The binder covered a surface of a putative bacterial tRNA (cytidine(34)-2'-O)-methyltransferase built around an exposed β-strand, with hydrophobic and charged side chains on the surrounding loops and helices. This 63-residue minibinder paired its first strand with the target's strand and laid two helices against the neighboring surface.

Target sequence: MALHVALVEPQIPPNTGNIARLCAATGTPLHLVEPLGFSLDAPEVKRAGLDYWDAVDLWMHRDWHAFRDVVSRDRCLYFSAHAERSFWTAPYHDRAVLVFGNESDGLPDRIREKHADRLYRIPMLDTVRSLNLATAVGIVLYEALRQQGWGDGPPPHR

Starting binder: SSVAFAREFFARILEFAPKLRAFLVSADASDLEPLNPAITPAEVEEARRSHRVLRENRDPDRD

Backbone model:
Amino acid sequence: MALHVALVEPQIPPNTGNIARLCAATGTPLHLVEPLGFSLDAPEVKRAGLDYWDAVDLWMHRDWHAFRDVVSRDRCLYFSAHAERSFWTAPYHDRAVLVFGNESDGLPDRIREKHADRLYRIPMLDTVRSLNLATAVGIVLYEALRQQGWGDGPPPHR
Amino acid sequence: SSVAFAREFFARILEFAPKLRAFLVSADASDLEPLNPAITPAEVEEARRSHRVLRENRDPDRD
Repeated sequence: MALHVALVEPQIPPNTGNIARLCAATGTPLHLVEPLGFSLDAPEVKRAGLDYWDAVDLWMHRDWHAFRDVVSRDRCLYFSAHAERSFWTAPYHDRAVLVFGNESDGLPDRIREKHADRLYRIPMLDTVRSLNLATAVGIVLYEALRQQGWGDGPPPHR
Repeated sequence: SSVAFAREFFARILEFAPKLRAFLVSADASDLEPLNPAITPAEVEEARRSHRVLRENRDPDRD
């Protein structure tokens, strides 16, 4: 089973487009948890995603509770610049769902606080407060893929 | 309704990505609604299979 990526209330269409491209390139299903901060301005979404949206398996969830009704607690790993534990140490099992917050506020406080025992960060110097969302997803996804035995492509199973 | 709004939003994306495989997860989380009318029944069933695997019975709240 592939890893999944989930974006909670994404606000910036080019970031979501770049993440969609990353998900298409890795066979990673993409989950979007509403509300979206996007306008109905399709050109901005197109510029970010170009032709790669056709290769994305996209799942839309009406809110956080609807997402959690589908995705059990044990599958979710959460990523936040506010976490104490390093993303290197996360248990990237083959059924993991990698959960990211949005560009403005990160993960909503209630989610971050409730799931603090599953919260991880990308280590960085104090010179910045956080990474761009698409950059963070790329870093975490490929560490997870590496720990699952990706070399030049997906491992031979499933 | 939020469903009607989501359909209108993705209709605009479909102008640029006519093969987009997008699904709205049902309110009871047991079913999927394809947001692109070009998605075949076989593709819907494959998505439902993936959705069932995501929900598998290793939920700690059940054990």

All structures and outcomes here were computed, so each verdict reflects a predicted interface and not a measured affinity. Each variant was made from, and compared with, the best design so far, called the reference. Mutations always refer to the binder.

## Variant 1: positions 9 and 29

Phe9→Ser/Ala29→Tyr was predicted to impair binding. In the binder's first helix, Phe9 had rested against target Leu36, Phe38 and Leu40, while loop residue Ala29 touched target Asp69. The variant could not be placed reliably. Serine probably left that hydrophobic patch uncovered, though the bulky tyrosine may also have interfered.

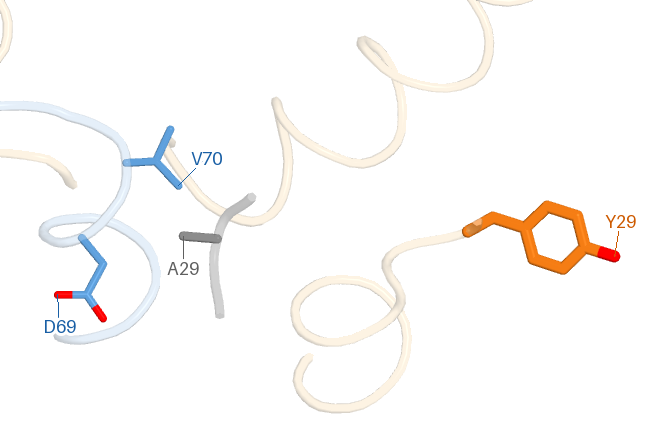
Ala29→Tyr overlaid on the reference pose near target Asp69 and Val70, with the old side chain gray, the new one orange and target residues blue. In every panel, a dashed line is a polar contact in that particular model; some don't hold up in repeat predictions, and the text doesn't count them.

## Variant 2: positions 22 and 23

The calculation disfavored Ala22→Tyr/Phe23→Ile. On the pairing strand, Ala22 had touched target Leu58, and Phe23 had made backbone hydrogen bonds with target Leu58 and Met60. No dependable pose emerged. Side chains do not form those bonds, but a tyrosine in alanine's space could have pushed the strands apart.

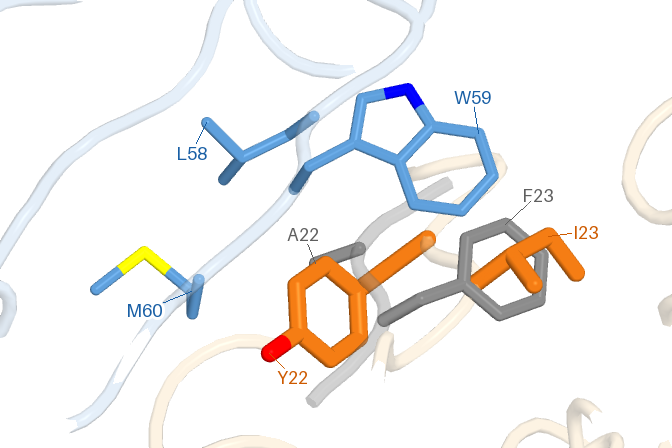
Ala22→Tyr/Phe23→Ile beside target Leu58, Trp59 and Met60.

## Variant 3: position 60

Pro60→Arg was a predicted loss. This loop proline had no consistent contact with the target, and the variant's placement was uncertain, so contacts did not explain the result. Proline's rigidity may have helped shape the binder's tail.

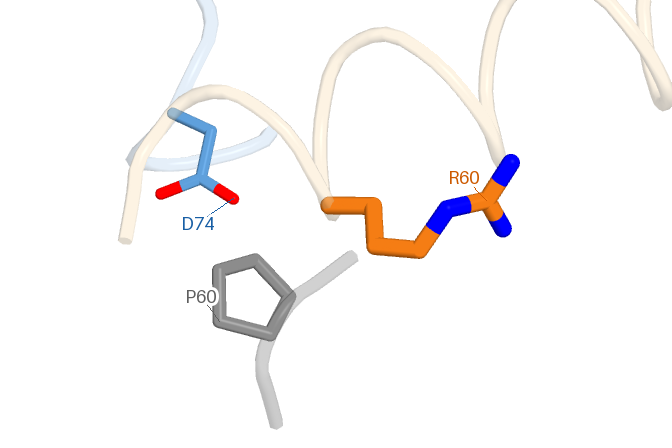
Pro60→Arg overlaid on the reference pose near target Asp74.

## Variant 4: positions 9 and 60

Phe9→Val/Pro60→Tyr was expected to hurt, and gave no reliable complex. Valine is hydrophobic but perhaps too short to span target Leu36, Phe38 and Leu40 as phenylalanine had. Because the tail also lost its proline, the cause remained ambiguous.

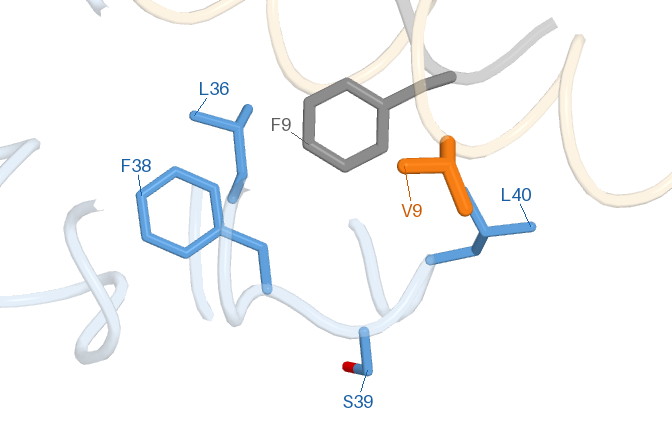
Phe9→Val overlaid on the reference pose near target Leu36, Phe38 and Leu40.

## Variant 5: positions 32 and 51

With Leu32→Arg/His51→Ser, the design was predicted to bind worse. Leu32 in the binder's second strand and His51 in its second helix had both leaned on target Trp59, with His51 also reaching target Val70. The new pose was uncertain, but adding a charge and removing a ring plausibly spoiled the packing around the tryptophan.

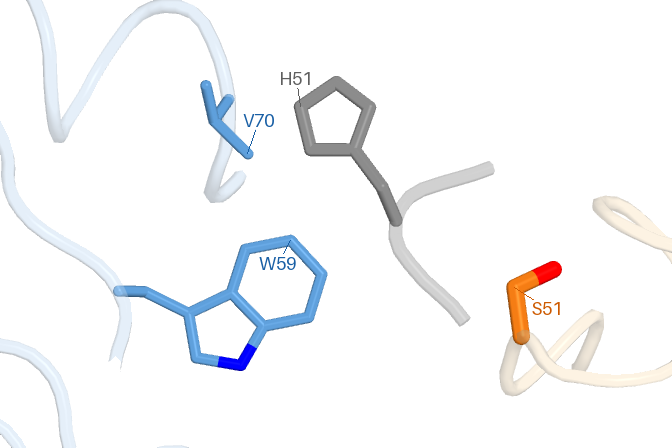
His51→Ser overlaid on the reference pose near target Trp59 and Val70.

## Variant 6: positions 23 and 50

Phe23→Tyr/Ser50→Glu was predicted to improve binding. Tyr23 kept the backbone bonds to target Leu58 and Met60. In the second helix, Ser50 had touched only target Trp59; Glu50 retained that contact and added a hydrogen bond to target His4 and a salt bridge to target Arg95. These made glutamate the likelier contributor, although neither mutation was tested alone. Both entered the reference.

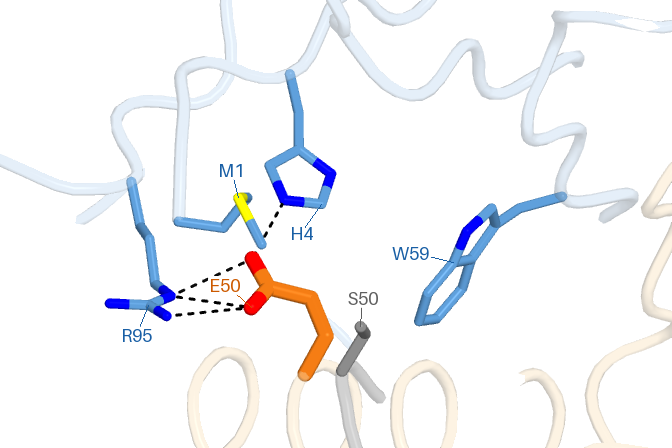
Ser50→Glu among target His4, Trp59 and Arg95.

## Variant 7: positions 23 and 63

Tyr23→Ile/Asp63→His brought a large predicted loss. Tyr23 had paired with the target strand, while the binder's terminal Asp63 had hydrogen-bonded to target Trp64 and His115 and formed salt bridges with target Arg68 and Lys114. No trustworthy pose remained. Histidine probably suited those basic partners poorly, but Ile23 had now appeared in two disfavored variants and was also suspect.

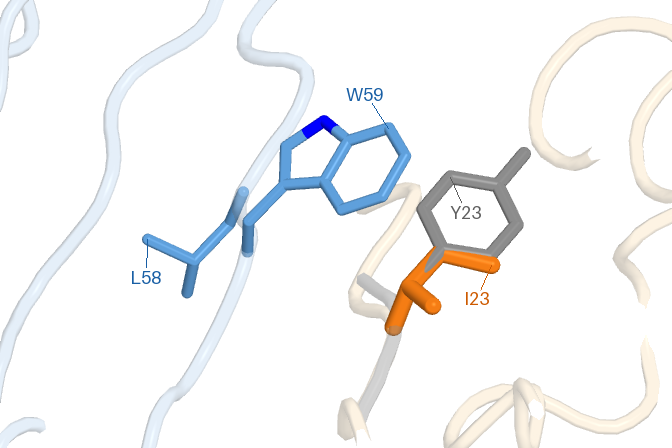
Tyr23→Ile beside target Leu58 and Trp59.

## Variant 8: positions 21 and 54

The calculation strongly disfavored Arg21→Lys/Leu54→Arg and found no convincing placement. On the pairing strand, Arg21 had formed a salt bridge with target Asp57 and a hydrogen bond to the backbone of target Ala55. In the second helix, Leu54 had lain against target His4 and Trp59. Lysine's more limited hydrogen bonding, a charge in leucine's place, or both could have been responsible.

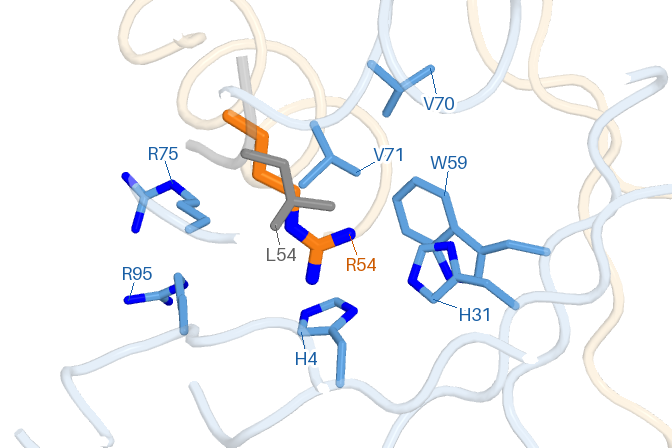
Leu54→Arg overlaid on the reference pose near target His4, Trp59, Val70 and Arg75.

## Variant 9: position 58

Arg58→Lys left predicted binding about the same. The loop arginine had rested on target Asp69, whereas lysine only grazed target Arg75, and a few first-helix contacts rearranged. Arginine itself seemed dispensable here, but the mutation was not carried forward.

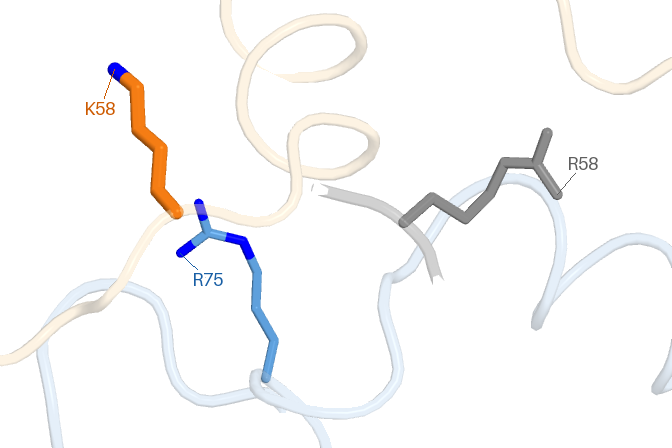
Arg58→Lys near target Arg75, with the reference binder overlaid on the new pose.

## Variant 10: positions 51 and 54

His51→Pro/Leu54→Phe was expected to hurt binding. Both original residues had helped cover target Trp59, and the variant had no well-defined pose. Proline, which lacks a backbone amide hydrogen, may have disrupted the second helix, while phenylalanine may have crowded the space that leucine filled.

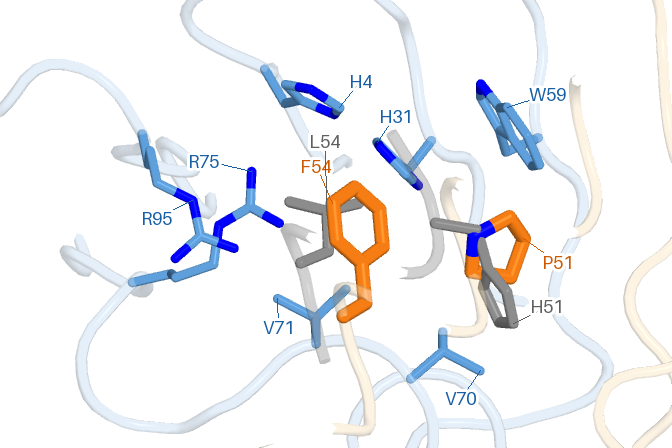
His51→Pro/Leu54→Phe near target His4, Trp59 and Val70.

## Variant 11: positions 17 and 50

The Ala17→Ile/Glu50→Thr variant was predicted to bind far worse. Ala17, in the loop after the first helix, had sat against target Trp53, and Glu50 had engaged target His4 and Arg95. Without a reliable pose the cause was unclear, but threonine cannot form a salt bridge, and isoleucine may have been too bulky.

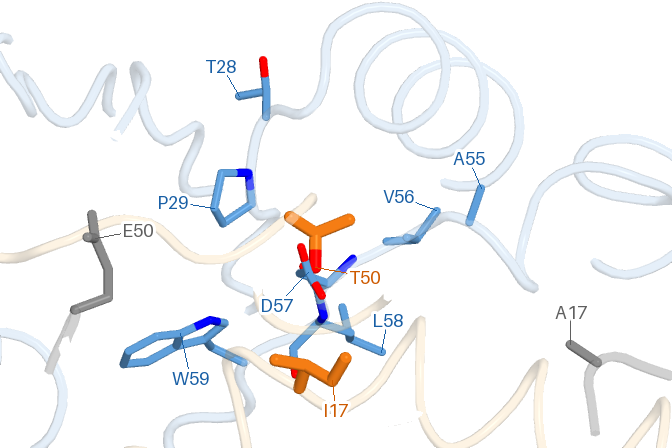
Ala17→Ile/Glu50→Thr overlaid on the reference pose, with target Ala55 through Trp59.

## Variant 12: position 20

Leu20→Arg alone produced a large predicted loss. Just before the pairing strand, Leu20 had nestled among target Trp53, Val56 and Leu58, its backbone bonded to target Asp54. The variant could not be positioned with confidence, probably because this hydrophobic pocket offered little to compensate for burying a charge.

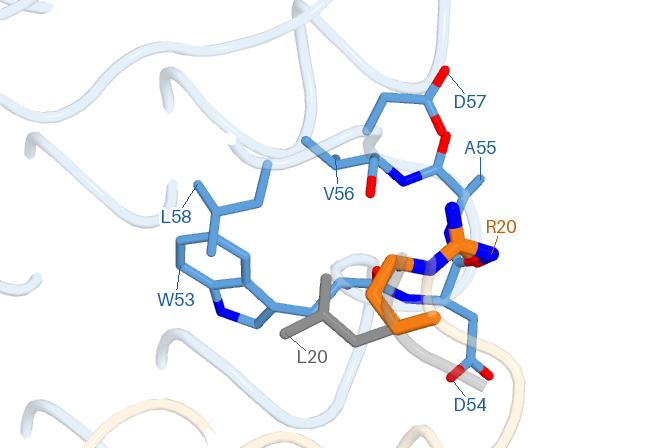
Leu20→Arg beside target Trp53, Asp54, Val56 and Leu58.

## Variant 13: position 50

Glu50→Asp was predicted to impair binding, and left the pose uncertain. Aspartate keeps the charge but is one methylene shorter. Glutamate had lain along target Trp59 while bonding to target His4 and Arg95, so the result suggested that this position needed reach as well as charge.

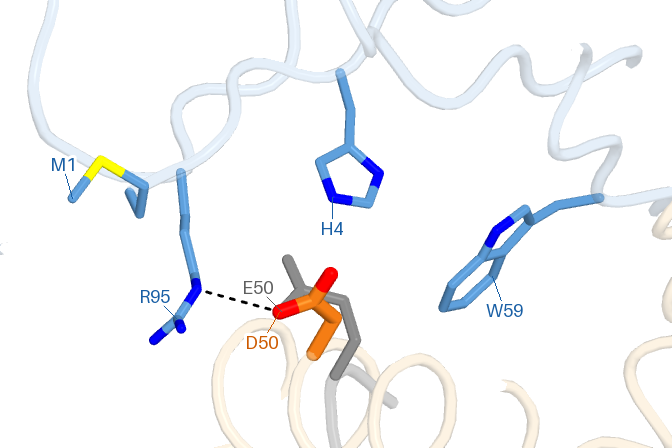
Glu50→Asp among target His4, Trp59 and Arg95.

## Variant 14: positions 16 and 50

Phe16→Trp/Glu50→Asp was strongly disfavored by the calculation. Phe16, at the end of the first helix, had contacted target Lys46 and Trp53, and no dependable complex was found after the change. The loss exceeded that of Glu50→Asp alone, hinting that the larger ring carried its own cost.

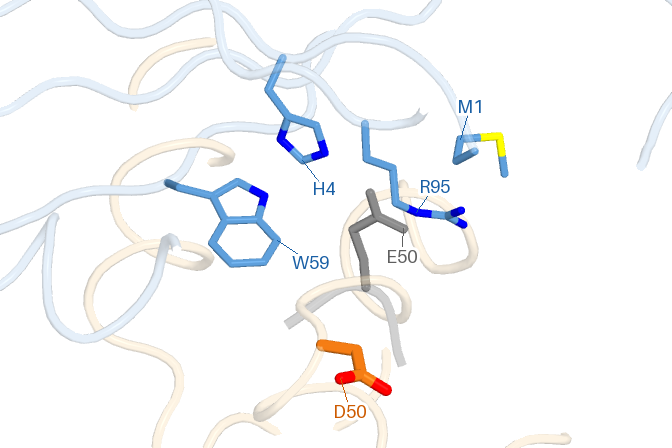
Glu50→Asp overlaid on the reference pose near target His4, Trp59 and Arg95.

## Variant 15: position 3

Val3→Asp produced a large predicted gain. Near the start of the first helix, valine had made no lasting target contact, whereas aspartate formed a salt bridge with target Arg62. Binder Phe5 gained contacts with target Leu36 and Leu40, although a few others were lost, including that of binder Ile13 with target Leu40. The complementary charge may have helped seat the helix. This variant became the reference.

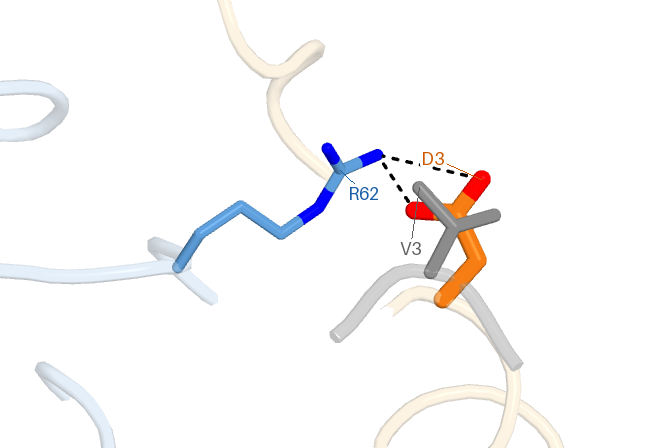
Val3→Asp beside target Arg62.

## Variant 16: positions 16 and 21

Phe16→Met/Arg21→Met was expected to hurt badly. Phe16 had contacted target Val45, Lys46 and Trp53, and the Arg21 side chain had hydrogen-bonded to the backbone of target Ala55. The variant's placement was unreliable. Methionine offers neither an aromatic face nor a side-chain hydrogen-bond donor, and either absence could have mattered.

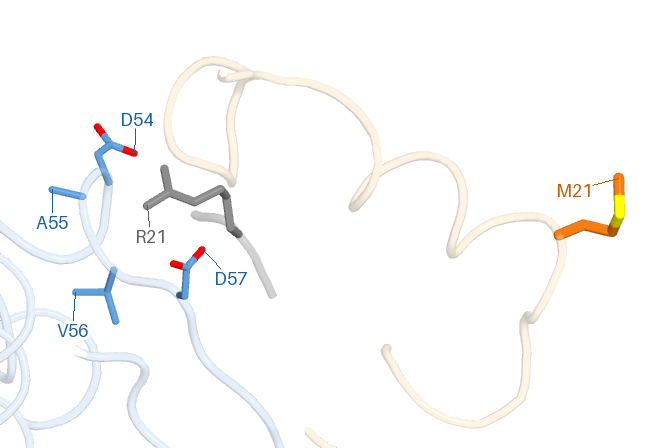
Arg21→Met overlaid on the reference pose near target Ala55 and Asp57.

## Variant 17: positions 10 and 53

The calculation favored Phe10→Val/Val53→Trp. In the first helix, Val10 only brushed target Leu58 and Met60, which phenylalanine had packed against. In the second, Val53 had touched target Arg95 and made a backbone hydrogen bond to target Arg75; the new tryptophan lay against both arginines. Aromatic rings pair well with arginine, which may have outweighed the lost packing, though the mutations were not separated. Both joined the reference.

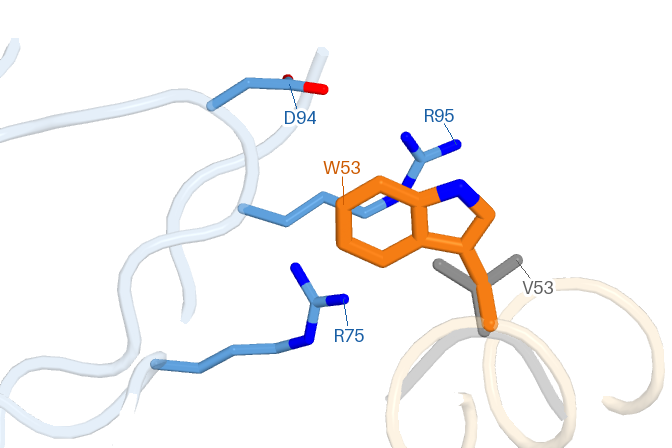
Val53→Trp near target Arg75, Asp94 and Arg95.

## Variant 18: positions 10 and 61

Val10→Thr/Asp61→Gln was predicted to impair binding severely. In the binder's tail, Asp61 had made a salt bridge with target Lys114 and a backbone hydrogen bond to target Arg68. Neither new residue held a consistent contact, and the binder shifted. The lost charge could have been responsible, as could a polar group facing target Leu58 and Met60.

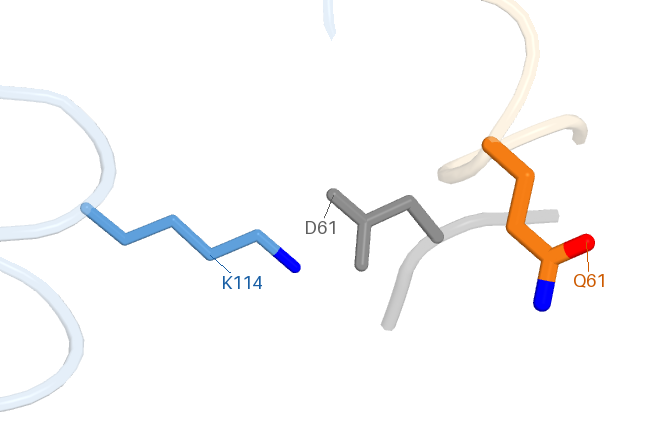
Asp61→Gln near target Lys114.

## Variant 19: position 6

Ala6→Val was essentially neutral in the calculation. This first-helix position kept its contact with target Met60 and added one with target Glu34, while polar contacts elsewhere were gained and lost. There appeared to be room for valine but no clear benefit, and the reference was retained.

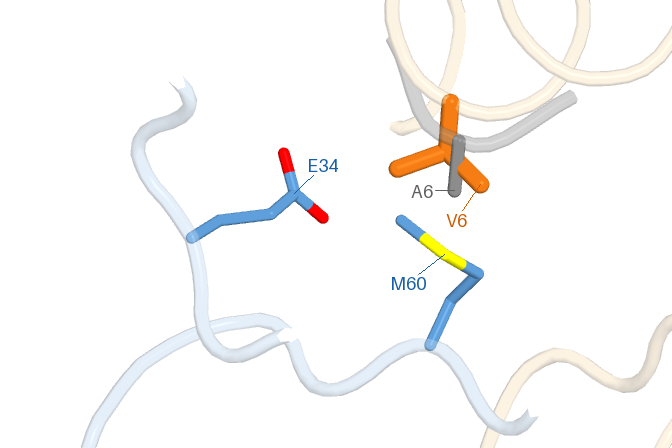
Ala6→Val beside target Glu34 and Met60.

## The best design and what the predictions favored

Variant 17 was the best overall, carrying Val3→Asp/Phe10→Val/Phe23→Tyr/Ser50→Glu/Val53→Trp. It had a confidently modelled interface and was predicted to bind far better than the start.

Final binder: SSDAFAREFVARILEFAPKLRAYLVSADASDLEPLNPAITPAEVEEARREHRWLRENRDPDRD

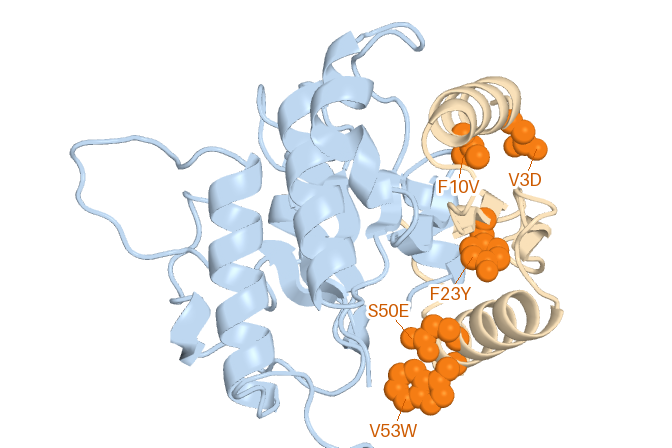
The final complex, with the target pale blue, the binder pale orange and side chains that differ from the start as orange spheres.

The predictions favored a binder whose residues 21 to 25 paired with the backbone of target Val56 to Met60, flanked by hydrophobic packing. On one side, binder Phe9 and Phe16 covered the target's surface and binder Leu20 filled the pocket beside target Trp53. On the other, binder Leu32, His51 and Leu54 surrounded target Trp59. Of these, only Leu20 was tested alone.

Around that core, the calculation preferred partners for the target's basic residues. These included aspartate at binder position 3, although its salt bridge did not persist in the final model, and a full-length glutamate at 50. Paired mutations gave more tentative support to tryptophan at 53 and acids at 61 and 63. The changes to avoid, by these predictions, were charge at hydrophobic positions, a shorter side chain at 50 and arginine in place of binder Pro60, and probably also replacing binder Phe9, Phe16 or Arg21, crowding the paired strand or putting proline in the second helix.